The target is a bacterial DsrE family protein: MDGQHLHILWTNADPVVFDKMVLMYAVNSLVRGWWEKVTVILWGETSRLAAADPAVKERIVLAMEQGVKFSACITCAKELGVEQALRDMGLEVISWGPPLTELLKTRAPLLTV

The starting binder is a nanobody, numbered sequentially along its chain: EVQLVESGGGVVQPGRSLRLSCAASGFTLSEYAMHWVRQAPGKGLEWIGNIRRRGITNYNPSLKSLVTISRDDSTNTLYLQMNSLRAEDTAIYYCARFETFDLKLAYWGKGTLVTVSS

Modelled complex:
Amino acid sequence: MDGQHLHILWTNADPVVFDKMVLMYAVNSLVRGWWEKVTVILWGETSRLAAADPAVKERIVLAMEQGVKFSACITCAKELGVEQALRDMGLEVISWGPPLTELLKTRAPLLTV
Amino acid sequence: EVQLVESGGGVVQPGRSLRLSCAASGFTLSEYAMHWVRQAPGKGLEWIGNIRRRGITNYNPSLKSLVTISRDDSTNTLYLQMNSLRAEDTAIYYCARFETFDLKLAYWGKGTLVTVSS
Repeated sequence: MDGQHLHILWTNADPVVFDKMVLMYAVNSLVRGWWEKVTVILWGETSRLAAADPAVKERIVLAMEQGVKFSACITCAKELGVEQALRDMGLEVISWGPPLTELLKTRAPLLTV
Repeated sequence: EVQLVESGGGVVQPGRSLRLSCAASGFTLSEYAMHWVRQAPGKGLEWIGNIRRRGITNYNPSLKSLVTISRDDSTNTLYLQMNSLRAEDTAIYYCARFETFDLKLAYWGKGTLVTVSS
């Protein structure tokens, strides 16, 4: 269990929310050393946004270059038809039900946007 | 004024190693994410990796077994160690500083040329 690992559950698919809050905090907090690890979880419409919007894709790649991990829920990605597109971008695509449950039960650092 | 000066390039034989330097002035290297990027002749920019606070490094997955990024805080100098050089590693190598407020590489050196003779 790593108390210096922030998870951001990113469900709000507004591109401005992504760029000005999620991306800005995830990258800055990691680069400035406020967190040792930052994982952004895509679940819901954000998986479609990431797969379809070229500007969002580019910003995700930039964040991954800084060390931010992006990981999408596989069930959602399959239902939206974007699983392969997300994997092609370099995102992890896994079942997030059990890991999210564990984060919640252990009160791990989790921010929902 | 922020300045970045790369050095250590030149002609090397395939299979050899080379260490590039990037001397920084006008800011403290260890407070920023510092990146190495290269451009092979006729190609686009290729990101190599970075080093940020507390010495944490991230690498392009296709290069991670061949390169190591480090820095010396006492001399404010960034390094790129390249091993097992191949002809395809011929490129101009740049160091650059990452800006967190606009999330881009805003300050670049002029680059140093590495030529790997095959």

All structures and binding outcomes here are computed predictions, not experimental measurements.

The binder with H35->Q, in CDR1, is predicted to outbind the starting design by a wide margin. Both histidine and glutamine hydrogen bond to target Q66, but binder N58 now adds hydrogen bonds to the backbone of target M64 and E65. The flexible amide may let this face of the nanobody settle better against the helix. Q35 is carried forward.

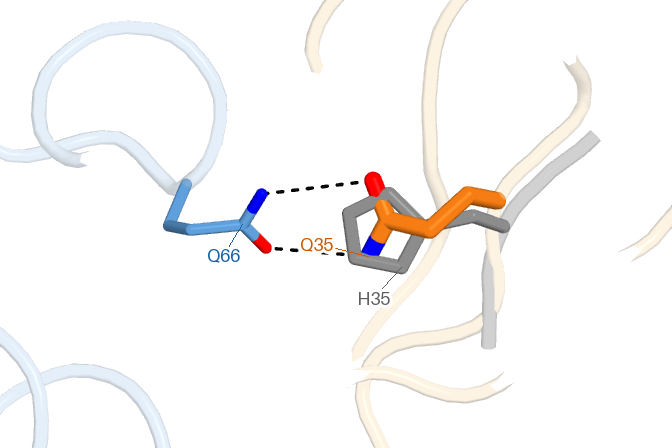
H35->Q beside target Q66, with the old side chain in gray, the new one in orange and the target in blue. Dashes in these pictures mark polar contacts in a single prediction; some don't hold up in repeat predictions, and the text doesn't count them.

Benchmarked against the best design so far, the CDR3 variant L103->I ranks lower for predicted binding. Isoleucine keeps leucine's contacts with target L23, M24 and V27 and the backbone hydrogen bond to target R59, and even adds packing against R59. No lost contact explains the drop, though a side chain branched closer to the backbone may fit this hydrophobic patch less comfortably.

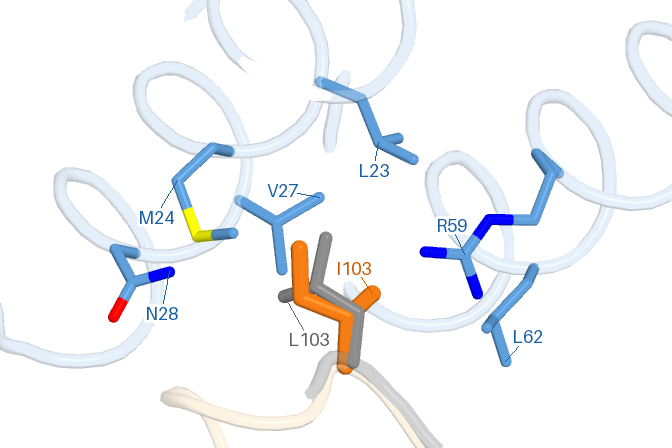
L103->I with target L23, M24, V27 and R59.

The K104->R variant, also in CDR3, is expected to bind about as well as the best design so far. Either side chain only grazes target L62, and the positive charge is preserved, so little changes at the interface. The mutation is not adopted here.

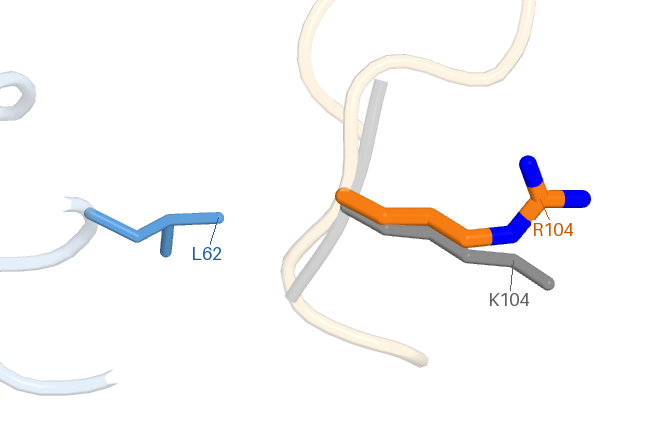
K104->R near target L62.

With R52->Y in CDR2, the binder is predicted to fall far short of the best design so far. Arginine rests against target L30, whereas the tyrosine variant cannot be placed reliably on the target. A rigid ring may be a poor substitute for the long, flexible, charged side chain.

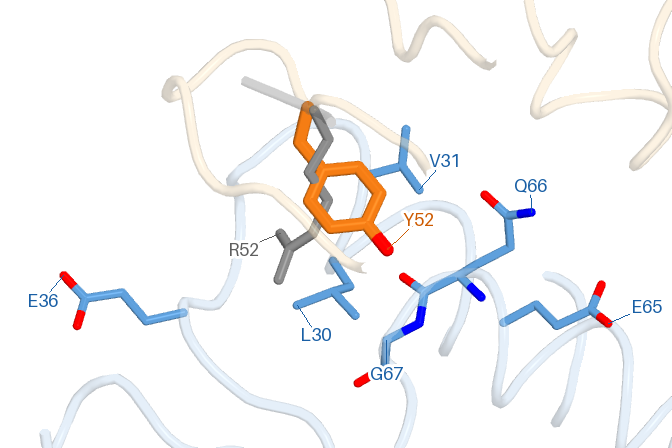
R52->Y with target L30, V31, E36 and Q66.

Pairing Q35->F with the CDR2 mutation N50->H gives a variant that ranks far below the best design so far for computed binding. Both original amides hydrogen bond to target Q66, and N50 also bonds to the backbone of target E65. With two rings in their place, no dependable binding mode emerges. Disruption of that polar network is a plausible cause, but the two effects cannot be separated.

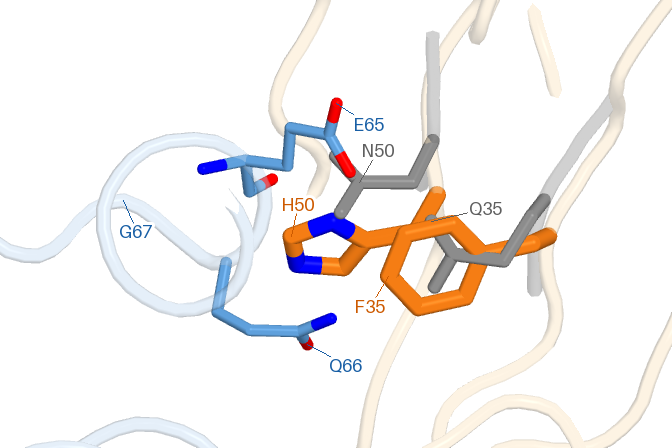
Q35->F and N50->H with target E65, Q66 and G67.

The variant combining A33->S in CDR1 with K104->R is expected to bind more tightly than the best design so far. Alanine only brushes target V31 and Q66, while the serine hydroxyl hydrogen bonds to Q66. Binder R104 makes no consistent contact, and binder L103 gains packing against target R59. The improvement comes despite binder N50 losing its bond to Q66 and binder N58 losing both bonds to the target backbone. Since K104->R alone is neutral, serine is the likelier contributor. Both mutations are kept.

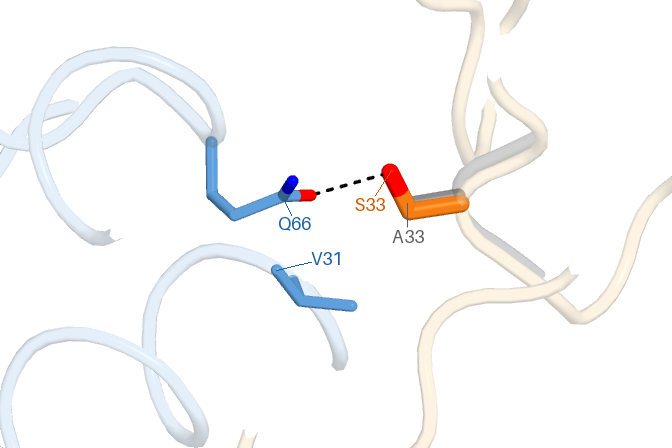
A33->S with target V31 and Q66.

The binder with S33->R is predicted to badly underperform the best design so far. The hydroxyl that bonds to target Q66 is gone, and the complex can no longer be modelled with confidence. Arginine is probably too large for the space beside target V31 and Q66.

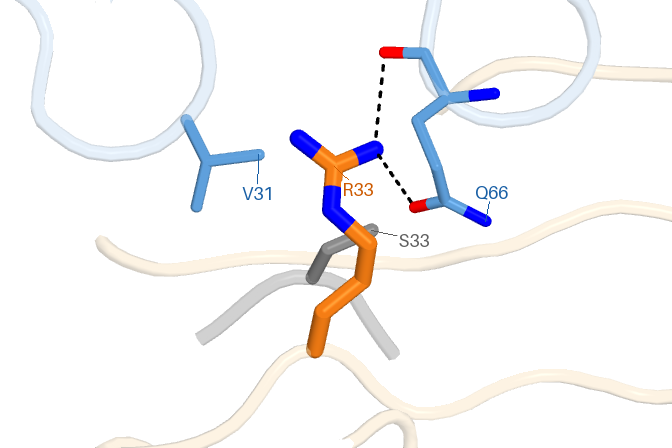
S33->R with target V31 and Q66.

Set against the best design so far, S33->Q ranks far lower for predicted binding. Glutamine still hydrogen bonds to target Q66 and adds packing against target V31. However, binder R53 loses its bond to the backbone of target R32, and binder L103 loses both its backbone bond and its packing with target R59. The longer side chain seems to keep its local partner at the expense of the wider fit.

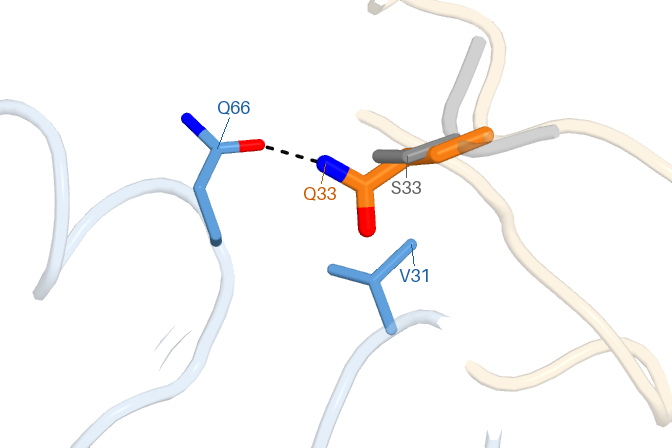
S33->Q with target V31 and Q66.

The variant with S33->M and R52->Y is expected to bind far more weakly than the best design so far. It replaces the serine that bonds to target Q66 and the arginine that lies against target L30 and bonds to its backbone. There is no trustworthy structure to inspect. R52->Y is already damaging alone, so this says little about methionine.

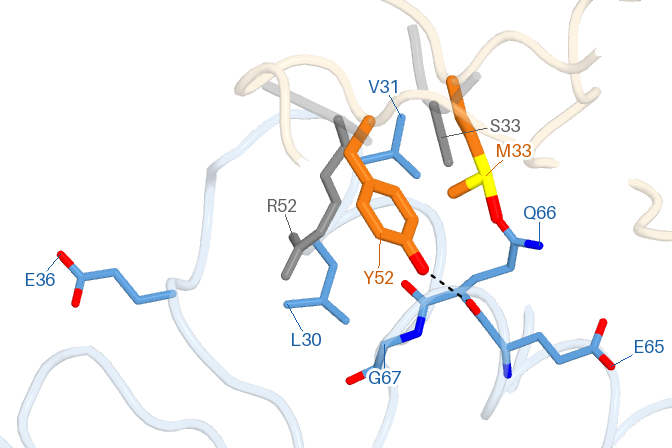
S33->M and R52->Y with target L30, V31, E36 and Q66.

The binder with R52->A is predicted to trail the best design so far by a long way, and its position on the target is uncertain. A methyl group cannot supply arginine's hydrogen bond to the backbone of target L30 and offers little packing surface. This suggests that arginine contributes something of its own, beyond avoiding the bulk of a ring.

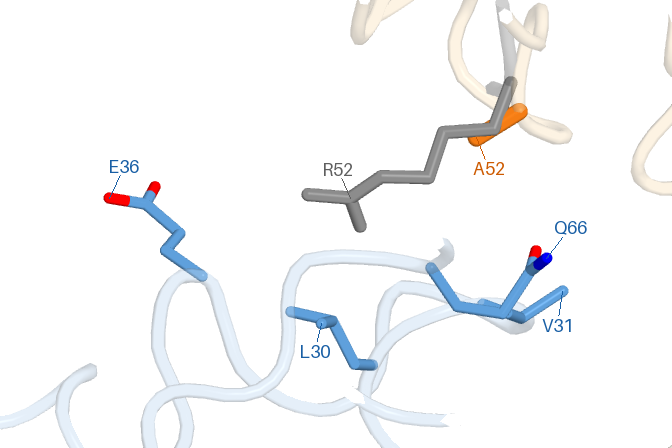
R52->A with target L30, V31, E36 and Q66.

Compared with the best design so far, the CDR3 variant F98->W ranks much lower for modelled binding. Both rings sit against target V27, L62 and Q66, and binder N50 even regains its hydrogen bond to Q66. The contacts do not account for the loss, although the larger indole may crowd the target helices.

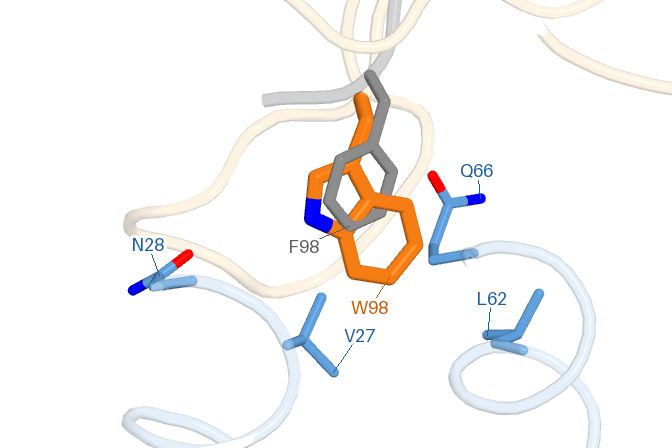
F98->W with target V27, N28, L62 and Q66.

The T100->Y variant, in CDR3, is expected to bind less tightly than the best design so far. Tyrosine keeps the backbone hydrogen bond to target N28 and the packing against target N28 and V31, but only leans on target R32, where threonine makes a hydrogen bond. Binder R52 gains contact with V31, while binder L103 loses packing against target R59. The added surface apparently does not repay those losses.

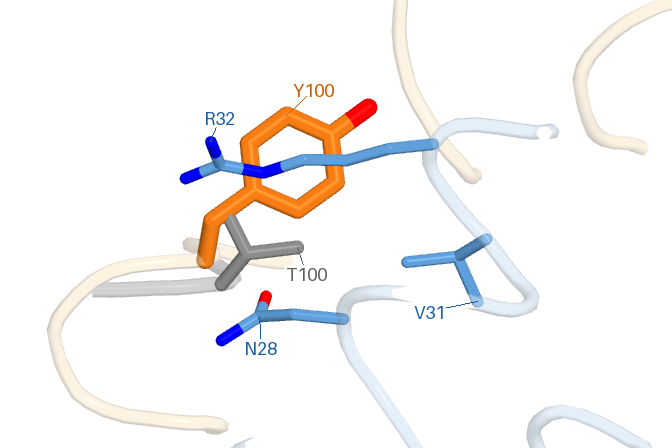
T100->Y with target N28, V31 and R32.

The binder with F98->L is predicted to outbind the best design so far. Of phenylalanine's partners, target V27, L62 and Q66, leucine keeps only Q66. Binder T100 and L103 also lose some packing. In exchange, binder N50 recovers its hydrogen bond to Q66 and the backbone of binder D102 bonds to target R59, while binder R104 ends up near that same positive residue. Taken with the tryptophan result, this suggests that less bulk at 98 lets the surrounding polar groups line up better. L98 is carried forward.

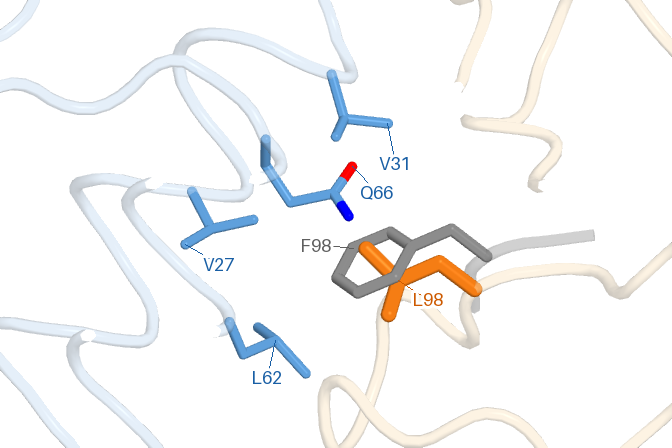
F98->L with target V27, V31, L62 and Q66.

Benchmarked against the best design so far, Q35->L ranks far lower for predicted binding. The hydrogen bond to target Q66 gives way to a glancing contact, and binder N50 loses its bond to the backbone of target E65. Leucine is close to glutamine in size, so the missing amide is the likely problem.

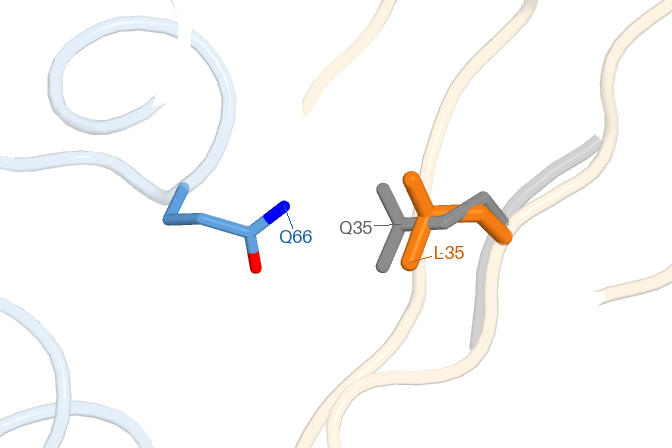
Q35->L beside target Q66.

The R104->L variant is expected to bind much more weakly than the best design so far. Removing a positive charge near target R59 might look helpful, but leucine hardly reaches R59, and neighbouring binder L103 loses its packing against target M24. A long, charged side chain may help hold the loop in shape, which would also fit lysine and arginine performing alike.

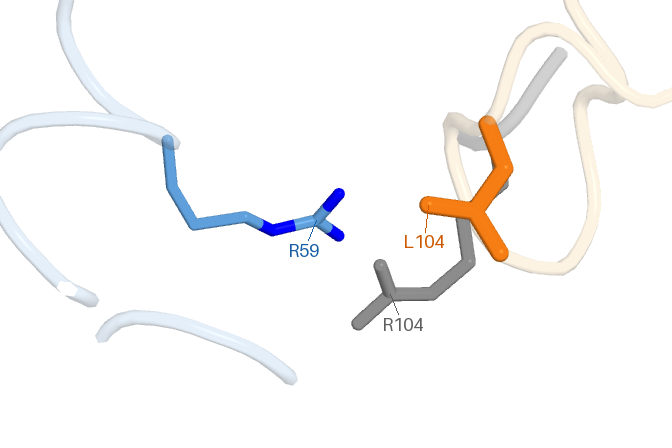
R104->L beside target R59.

With the reversion S33->A, the binder is predicted to fall well behind the best design so far, and the gap is large. Alanine rests against target V31 but cannot make serine's hydrogen bond to target Q66, and binder R52 loses its bond to the backbone of target L30. This isolates the hydroxyl and supports serine as the useful half of the earlier pair.

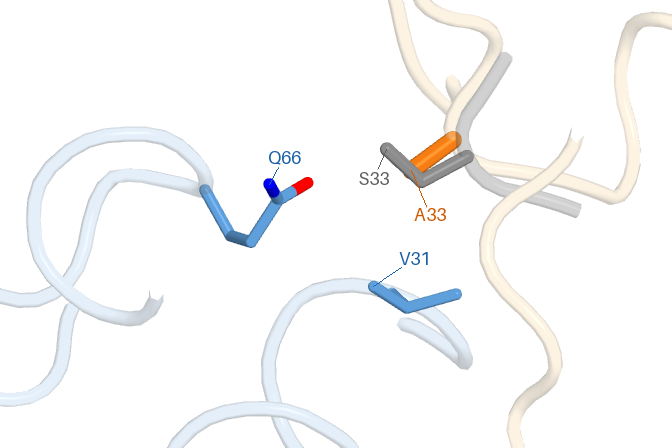
S33->A with target V31 and Q66.

Against the best design so far, R52->W ranks far lower for computed binding. Arginine here hydrogen bonds to the backbones of both target L30 and Q66. Tryptophan keeps the Q66 bond and lies against target L30 and V31, but loses the L30 bond. Its single ring NH probably cannot bridge the two helices as the guanidinium group does.

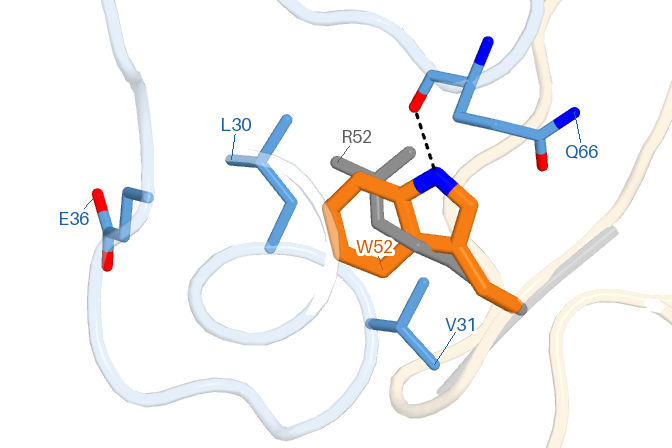
R52->W with target L30, V31, E36 and Q66.

The variant with S33->G and the CDR2 mutation R54->S is expected to bind far less tightly than the best design so far. Beforehand, S33 bonds to target Q66 and R54 only skims target G33 and E36; afterwards, no reliable complex is found. Losing the hydroxyl at 33 could be enough, given the alanine result, but R54->S may also contribute.

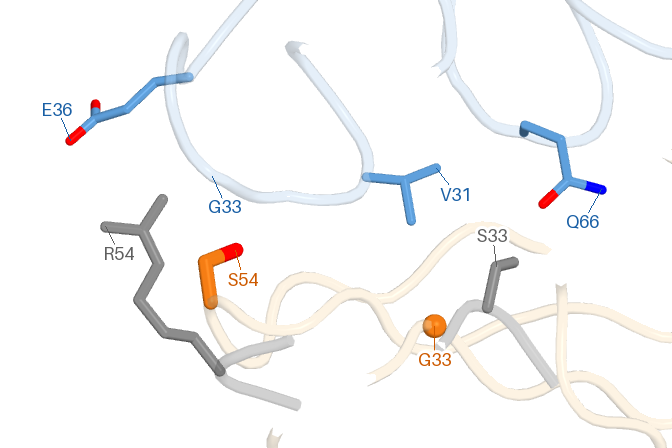
S33->G and R54->S with target V31, G33, E36 and Q66.

The best design overall carries A33->S, H35->Q, F98->L and K104->R. It is predicted to bind far better than the start, with a confidently modelled interface.

Its sequence is: EVQLVESGGGVVQPGRSLRLSCAASGFTLSEYSMQWVRQAPGKGLEWIGNIRRRGITNYNPSLKSLVTISRDDSTNTLYLQMNSLRAEDTAIYYCARLETFDLRLAYWGKGTLVTVSS

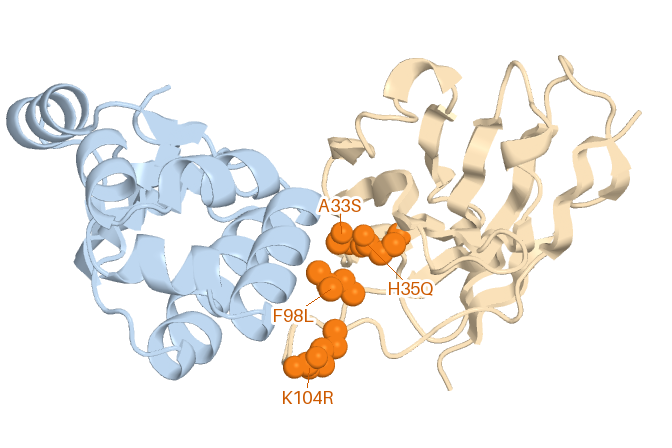
The final complex, with the target in pale blue, the binder in pale orange and the mutated side chains as orange spheres.

For this target, the predictions favor surrounding its Q66 with polar partners of suitable length: a small hydroxyl at binder position 33, glutamine at 35, and asparagine at 50, which also reaches the backbone of target E65. They favor arginine at binder 52, bridging the backbones of target L30 and Q66, and leucine over an aromatic ring at binder 98.

Further along CDR3, they favor threonine at 100 for hydrogen bonds to target N28 and R32, leucine at 103 against target L23, M24 and V27, and a long, positive side chain at 104. Binder W47, R53 and D102 complete the modelled interface at target E65, R32 and R59 respectively, though no variant tests them.

The predictions argue against enlarging binder position 33 or removing its hydroxyl, replacing R52, making 35 or 104 hydrophobic, and putting large rings at 98 or 100. Extra packing alone is a poor guide here, and preserving the hydrogen bonds across both target helices appears to matter more.